Designing a minibinder against archaeal ribosomal protein S15

A tyrosine stood out from a helix rich in arginine and lysine on the target, 30S ribosomal protein S15 from Archaea. With a nearby isoleucine, it offered a nonpolar patch amid positive charges. The starting binder was a three-helix protein of 86 residues.

Target sequence: MEKLDKPVWVKMKEPELKKLIAELSEKNSPSQIGMILRDQYGIPTTKVFGKKLKAYMEELGIERNEDLENAEQKVEGLKEHMKNNVTDRKAKHKLQRAQSRLNITRKYAERKAKKD

Starting binder: GPLSEEEKYEKGNQLRARLMVALLDVLEAMDDPNATDAEVDALLERADDVRDEMIELMGMSEEEGNAYVSKRTDRALDIFDEMKAQ

The predicted pose of the binder on its target:
Amino acid sequence: MEKLDKPVWVKMKEPELKKLIAELSEKNSPSQIGMILRDQYGIPTTKVFGKKLKAYMEELGIERNEDLENAEQKVEGLKEHMKNNVTDRKAKHKLQRAQSRLNITRKYAERKAKKD
Amino acid sequence: GPLSEEEKYEKGNQLRARLMVALLDVLEAMDDPNATDAEVDALLERADDVRDEMIELMGMSEEEGNAYVSKRTDRALDIFDEMKAQ
Repeated sequence: MEKLDKPVWVKMKEPELKKLIAELSEKNSPSQIGMILRDQYGIPTTKVFGKKLKAYMEELGIERNEDLENAEQKVEGLKEHMKNNVTDRKAKHKLQRAQSRLNITRKYAERKAKKD
Repeated sequence: GPLSEEEKYEKGNQLRARLMVALLDVLEAMDDPNATDAEVDALLERADDVRDEMIELMGMSEEEGNAYVSKRTDRALDIFDEMKAQ
């Protein structure tokens, strides 16, 4: 894979990029951060600094996992529905499928976090 | 019509193989920075569908099916980690 050169109009240095990524990560998904960096900061891809966005987030110890967060949100929404619809068999089935997905996603994330 | 005992045995083996392949495909996609959210979701949906088929064929509860997939996920992670270490 060929390395990308940093565009001449990107004046931000890598430490400043890392701080910005950390600040944005408090409220944004990686996809949203990528759009913000492109639209508001003129950074087409963090690869121009040497690493992919997810790699920077791992370096920072943020460990944002959009797949896991989406799976968690899905399960919570179905649990709220079930509080008021205890006998709804279709909703119970959907909750059980969502819990299976969450378990797969969580185990991957935990295994990746432990890898050196 | 209803499946014979031999057909249930054969379908069970096929579903277990399909589950392992589906899980390995999910793990590969989650680990691929170029995979789209739609690709990961489609692969997870395939694993969910195999789970549902196993529950129906084997007369499992939803909880039993989830426990089974969870154990197979642990095994798939071991295999996936070994593949990446080489």

Binder Leu27, Met30 and Leu77 gathered around that tyrosine, Tyr108, while Leu23, Leu44, Val69 and Thr73 covered target Ile104. Acidic side chains on the binder's second helix paired with target Arg97 and Arg101, and those on its third with Lys107 and Arg111.

All structures and effects were computed rather than measured, each effect by comparing predicted interfaces. Every variant carried one substitution and was judged against its parent, the best design up to that point.

1. Lysine 84, near the end of the binder's third helix, was changed to isoleucine. It had sat close to another positive charge, target Lys115. Predicted binding was about the same, and the parent was retained. The binder shifted its position and Ile84 only grazed Lys115, suggesting that the repulsion had cost little.

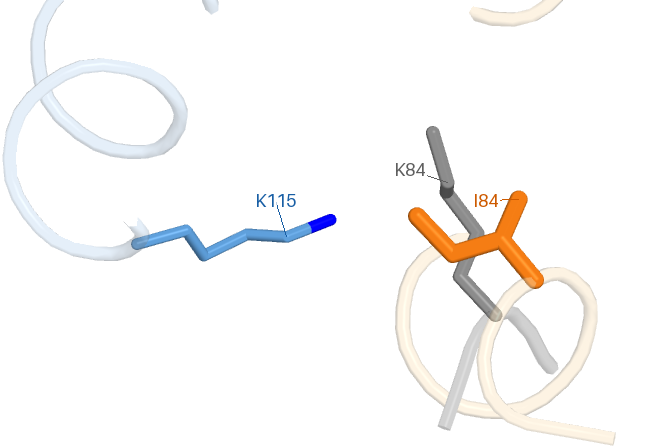
Lysine 84 to isoleucine beside target Lys115, with the old side chain in gray, the new in orange and the target in blue. Only one of the repeated predictions is pictured each time, with dashes for its possible hydrogen bonds; the text follows the consensus of the predictions, so the two can differ.

2. Aspartate 52 to serine altered a second-helix residue that hydrogen-bonded to target His93 and formed a salt bridge with Arg97. The variant ranked lower and was dropped. It could not be placed reliably on the target, perhaps because a short, neutral serine could not replace a carboxylate serving two partners.

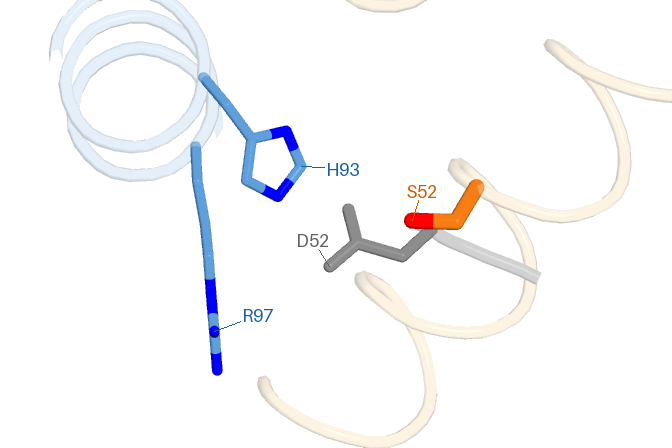
Aspartate 52 to serine, with target His93 and Arg97.

3. In the third helix, aspartate 74 lay against target Lys107 and paired with its charge. Changing it to leucine was predicted to impair binding, so the aspartate stayed. No dependable arrangement of the complex emerged. Leucine cannot form a salt bridge, and this particular parent may have needed one there.

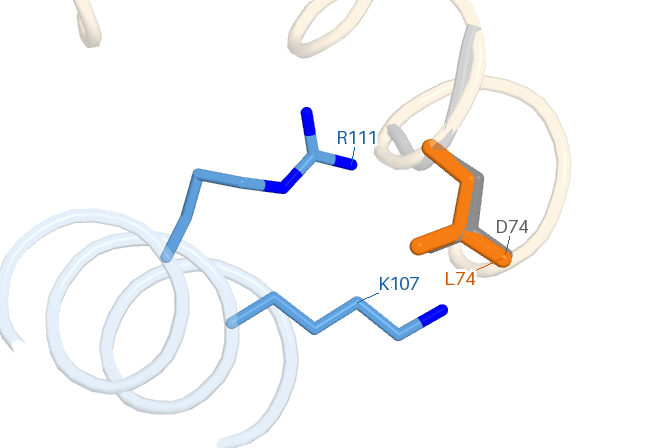
Aspartate 74 to leucine, overlaid on the parent's pose, with target Lys107 and Arg111.

4. Serine 70 to tyrosine replaced a third-helix residue that hydrogen-bonded to target Asn103 and Lys107. The modelled interaction got weaker, and serine was kept. The variant's placement was uncertain, but a large ring plausibly did not fit where a small hydroxyl had approached the target closely.

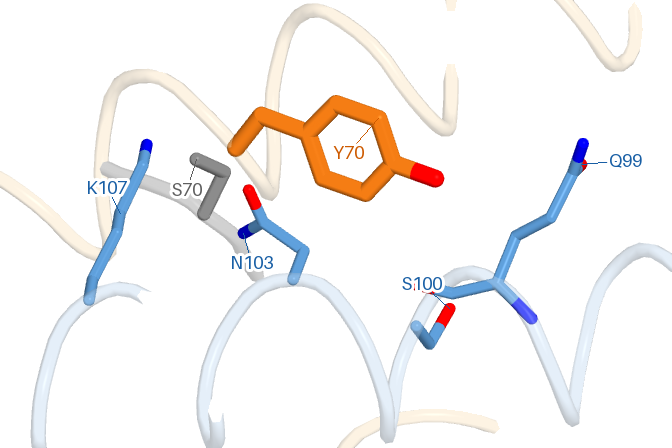
Serine 70 to tyrosine among target Gln99, Ser100, Asn103 and Lys107.

5. Aspartate 74, the binder's salt-bridge partner for target Lys107, was next changed to tyrosine. Predicted binding was weaker, and the parent stood. The new contacts could not be established. Although an aromatic ring can lie along a lysine, it apparently did not make up for the lost charge pair in this background.

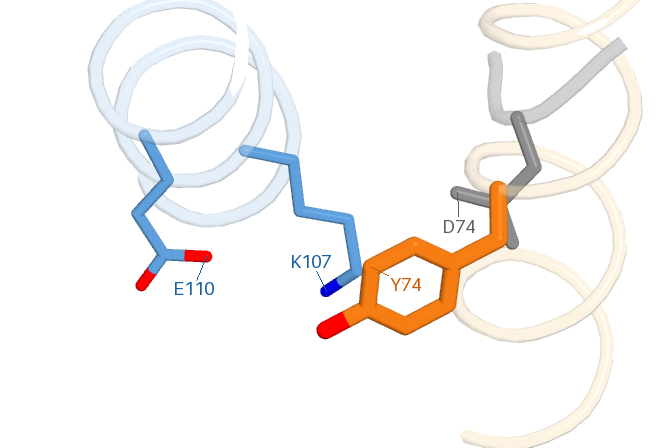
Aspartate 74 to tyrosine near target Lys107 and Glu110.

6. Leucine 23 to proline changed a first-helix residue that rested on target Ile104. By the model, this variant was less likely to bind, and it was set aside. It had no well-defined position on the target. Proline lacks the amide hydrogen needed for helical hydrogen bonding, so it probably disturbed the helix as well as the nonpolar contact.

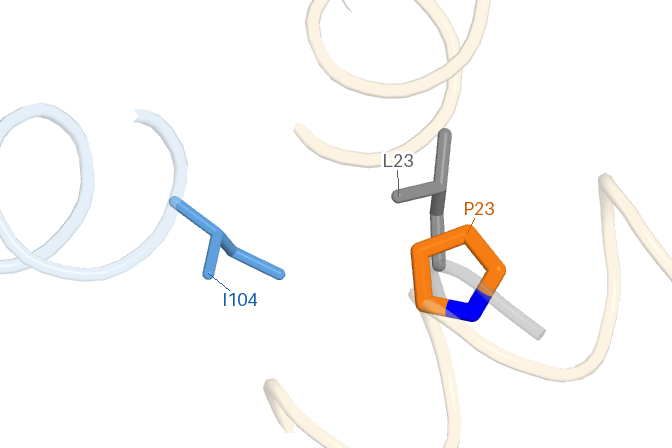
Leucine 23 to proline, with target Ile104.

7. At the end of the first helix, aspartate 31 touched target Tyr108 and made hydrogen bonds with it. Its replacement by arginine ranked lower and was not kept. The model offered no trustworthy docking. Lost hydrogen bonding, or a positive charge brought near target Lys112, could have been responsible.

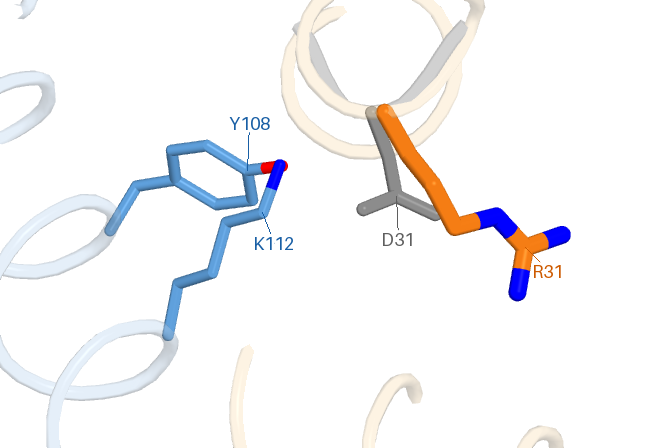
Aspartate 31 to arginine, overlaid on the parent's pose, with target Tyr108 and Lys112.

8. Leucine 44 to phenylalanine enlarged a second-helix side chain that lay against target Arg101 and Ile104. The substitution was predicted to improve binding, and the variant became the parent. Phe44 touched the same two residues, and its broad ring may have covered the isoleucine and the arginine's hydrocarbon stem more fully. Elsewhere, a backbone hydrogen bond between binder Asp48 and target Arg97 disappeared, as did the close approach of binder Lys84 to target Lys115.

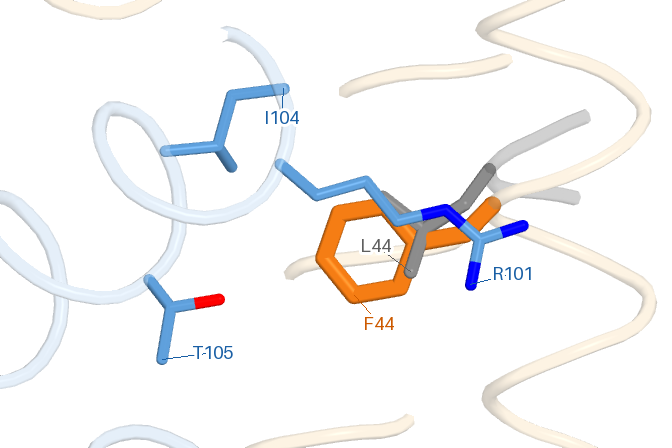
Leucine 44 to phenylalanine beside target Arg101, Ile104 and Thr105.

9. Arginine 51, a second-helix residue in contact with target Gln96, was changed to tyrosine. The modelled interaction weakened, so arginine remained. With no reliable geometry for the variant, the cause was unclear, though a rigid ring may have suited this polar spot less well than a flexible chain.

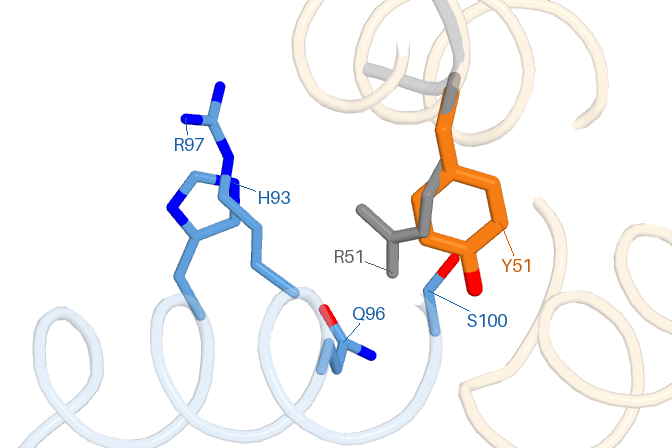
Arginine 51 to tyrosine, with target His93, Gln96, Arg97 and Ser100.

10. Phenylalanine 44 to glutamine exchanged the binder's ring over target Arg101 and Ile104 for a polar amide. This variant ranked lower, and Phe44 was retained. The complex was too uncertain for its contacts to be read. Taken together, leucine, phenylalanine and glutamine suggested that the position favored a large nonpolar surface.

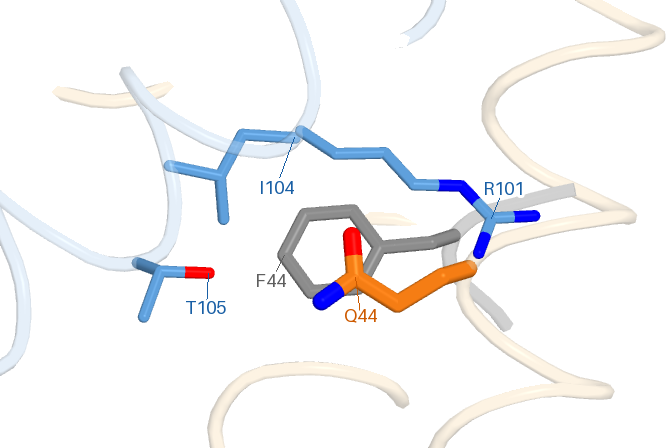
Phenylalanine 44 to glutamine beside target Arg101, Ile104 and Thr105.

11. Asparagine 13, a first-helix residue with no consistent target contact, was changed to glutamate. Predicted binding was far stronger, and Glu13 joined Phe44 in the new parent. Glutamate made no lasting contact either, so the contacts did not explain the gain. Long-range attraction to the basic target was one possibility, and glutamate's greater tendency to form helices was another.

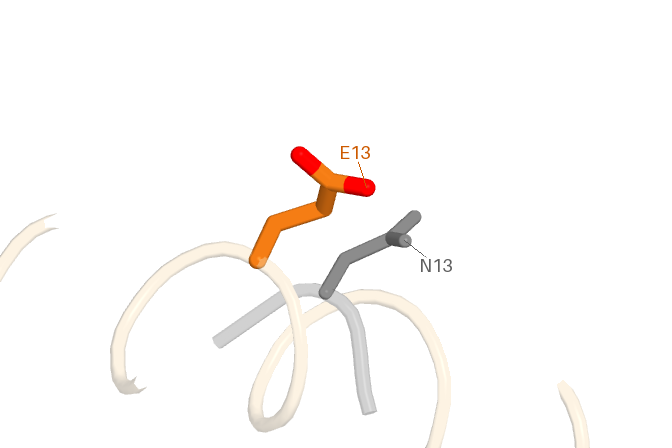
Asparagine 13 to glutamate, with no target residue near enough to be drawn.

12. Phenylalanine 80 to glycine removed a third-helix ring that only brushed target Tyr108. The ranking hardly moved, and the parent was kept. Gly80 had no regular partner on the target. Binder Met30 gained a backbone hydrogen bond with Tyr108, binder Ser70 lost its hydrogen bond to Asn103 and a backbone one with Lys107, and binder Asp37 no longer sat close to the like charge of target Asp67. These changes may have offset one another.

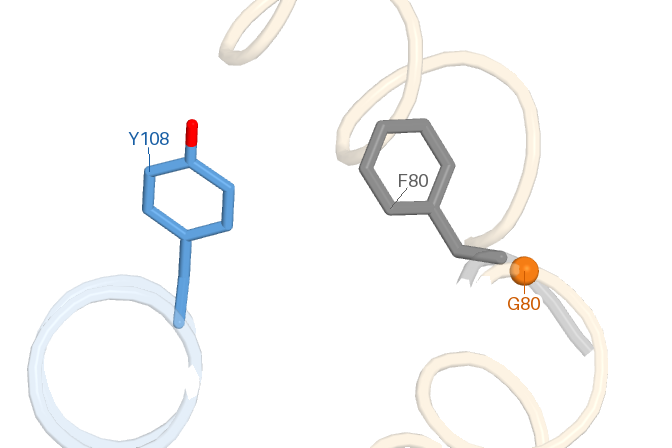
Phenylalanine 80 to glycine, with target Tyr108.

13. Early in the third helix, glutamate 62 hydrogen-bonded to target His93 and leaned on Gln96. Shortening it to aspartate left predicted binding essentially unchanged, and glutamate stayed. Asp62 still reached Gln96 but lost the bond to His93, which therefore seemed dispensable.

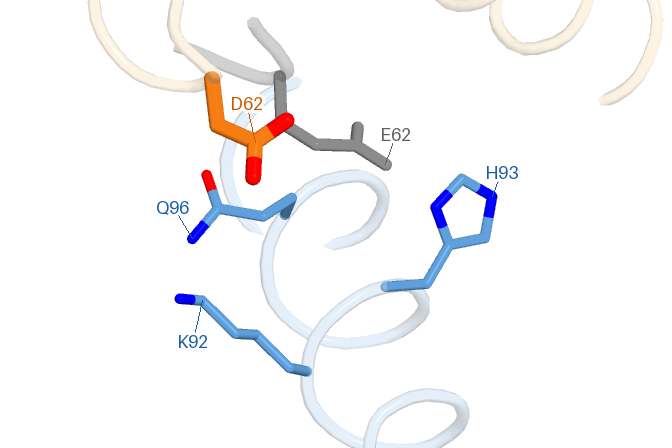
Glutamate 62 to aspartate near target Lys92, His93 and Gln96.

14. Aspartate 74 to tryptophan again removed the binder's salt bridge to target Lys107. The variant ranked about level with the parent and was not adopted. Trp74 lay against Lys107, while binder Ser70 lost its bond to target Asn103, and binder Pro33 and Asp37 drew away from target Glu58 and Asp67, respectively. The salt bridge was evidently not essential here. The large indole may have compensated where leucine and tyrosine had not, or a parent now carrying Phe44 and Glu13 may have been more tolerant.

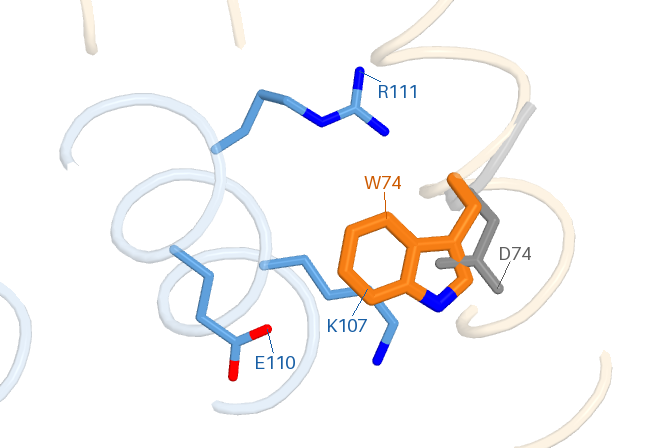
Aspartate 74 to tryptophan, with target Lys107, Glu110 and Arg111.

15. Aspartate 32, in a binder loop that made only glancing contact with target Lys54, was changed to glutamine. The modelled interaction was about as strong as before, and the parent stayed. Gln32 found no steady partner, and binder Pro33 lost contact with target Glu58, implying that these loop contacts contributed little.

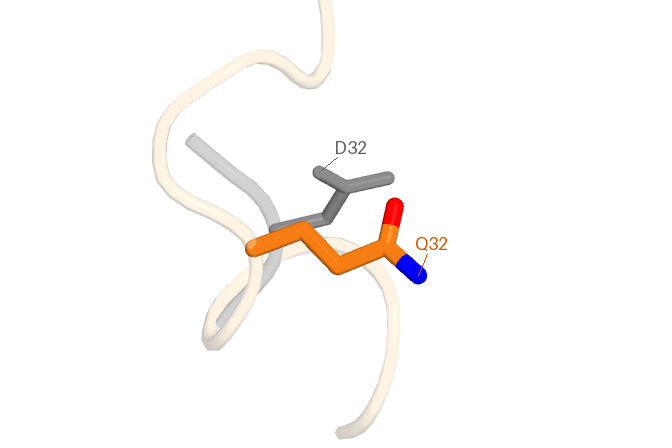
Aspartate 32 to glutamine, with no target residue close enough to show.

16. Methionine 30 to tyrosine changed a first-helix residue that sat against target Thr105 and Tyr108. By the model, the variant was more likely to bind, and it became the parent. Tyr30 kept both contacts, reached target Asp67 and hydrogen-bonded to Thr105. Combining ring packing with a hydrogen bond probably outweighed the packing lost between binder Asp31 and target Tyr108, and between binder Pro33 and target Glu58.

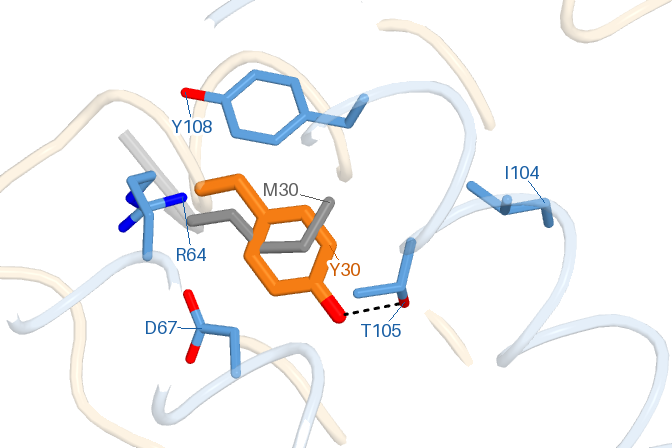
Methionine 30 to tyrosine among target Arg64, Asp67, Ile104, Thr105 and Tyr108.

The best design overall combined leucine 44 to phenylalanine, asparagine 13 to glutamate and methionine 30 to tyrosine. It ranked far higher than the start, and its interface was predicted with confidence.

Final binder: GPLSEEEKYEKGEQLRARLMVALLDVLEAYDDPNATDAEVDALFERADDVRDEMIELMGMSEEEGNAYVSKRTDRALDIFDEMKAQ

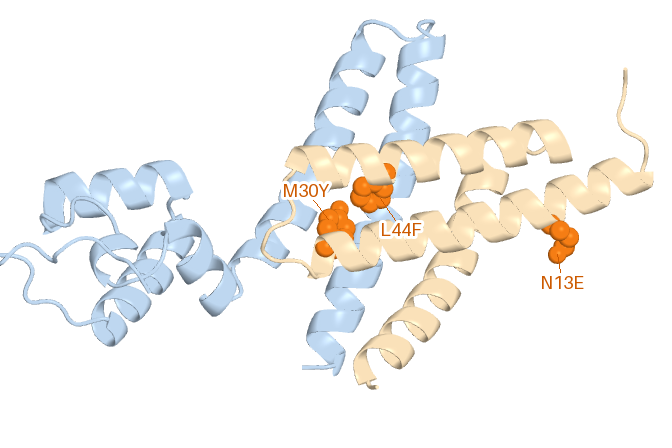
The final complex, with the target in pale blue, the binder in pale orange and the substituted side chains as orange spheres.

For this target, the predictions favored a nonpolar center flanked by acidic residues. At the center, they preferred an aromatic ring at binder position 44, over target Arg101 and Ile104, and a ring able to hydrogen-bond at position 30, beside target Thr105 and Tyr108. Binder Leu23, Leu27, Val69, Thr73 and Leu77 completed that surface. Around it, binder Asp41, Glu45, Asp48, Asp49 and Asp52 met target Arg97 and Arg101, while binder Asp74, Asp78 and Asp81 met target Lys107 and Arg111, although most of these pairs were never varied. Away from the contacts, glutamate was strongly favored at position 13.

The predictions also favored keeping aspartate at binder positions 31 and 52, a small hydrogen-bonding residue at 70 and arginine at 51. Aspartate was the safest choice at 74, with tryptophan tolerated in a later parent, and the substitutions tried at 32, 62, 80 and 84 mattered little. The changes to avoid, by the model, were proline at 23, a positive charge at 31, a polar amide at 44, loss of the carboxylate at 52, and a bulky ring at 51 or 70.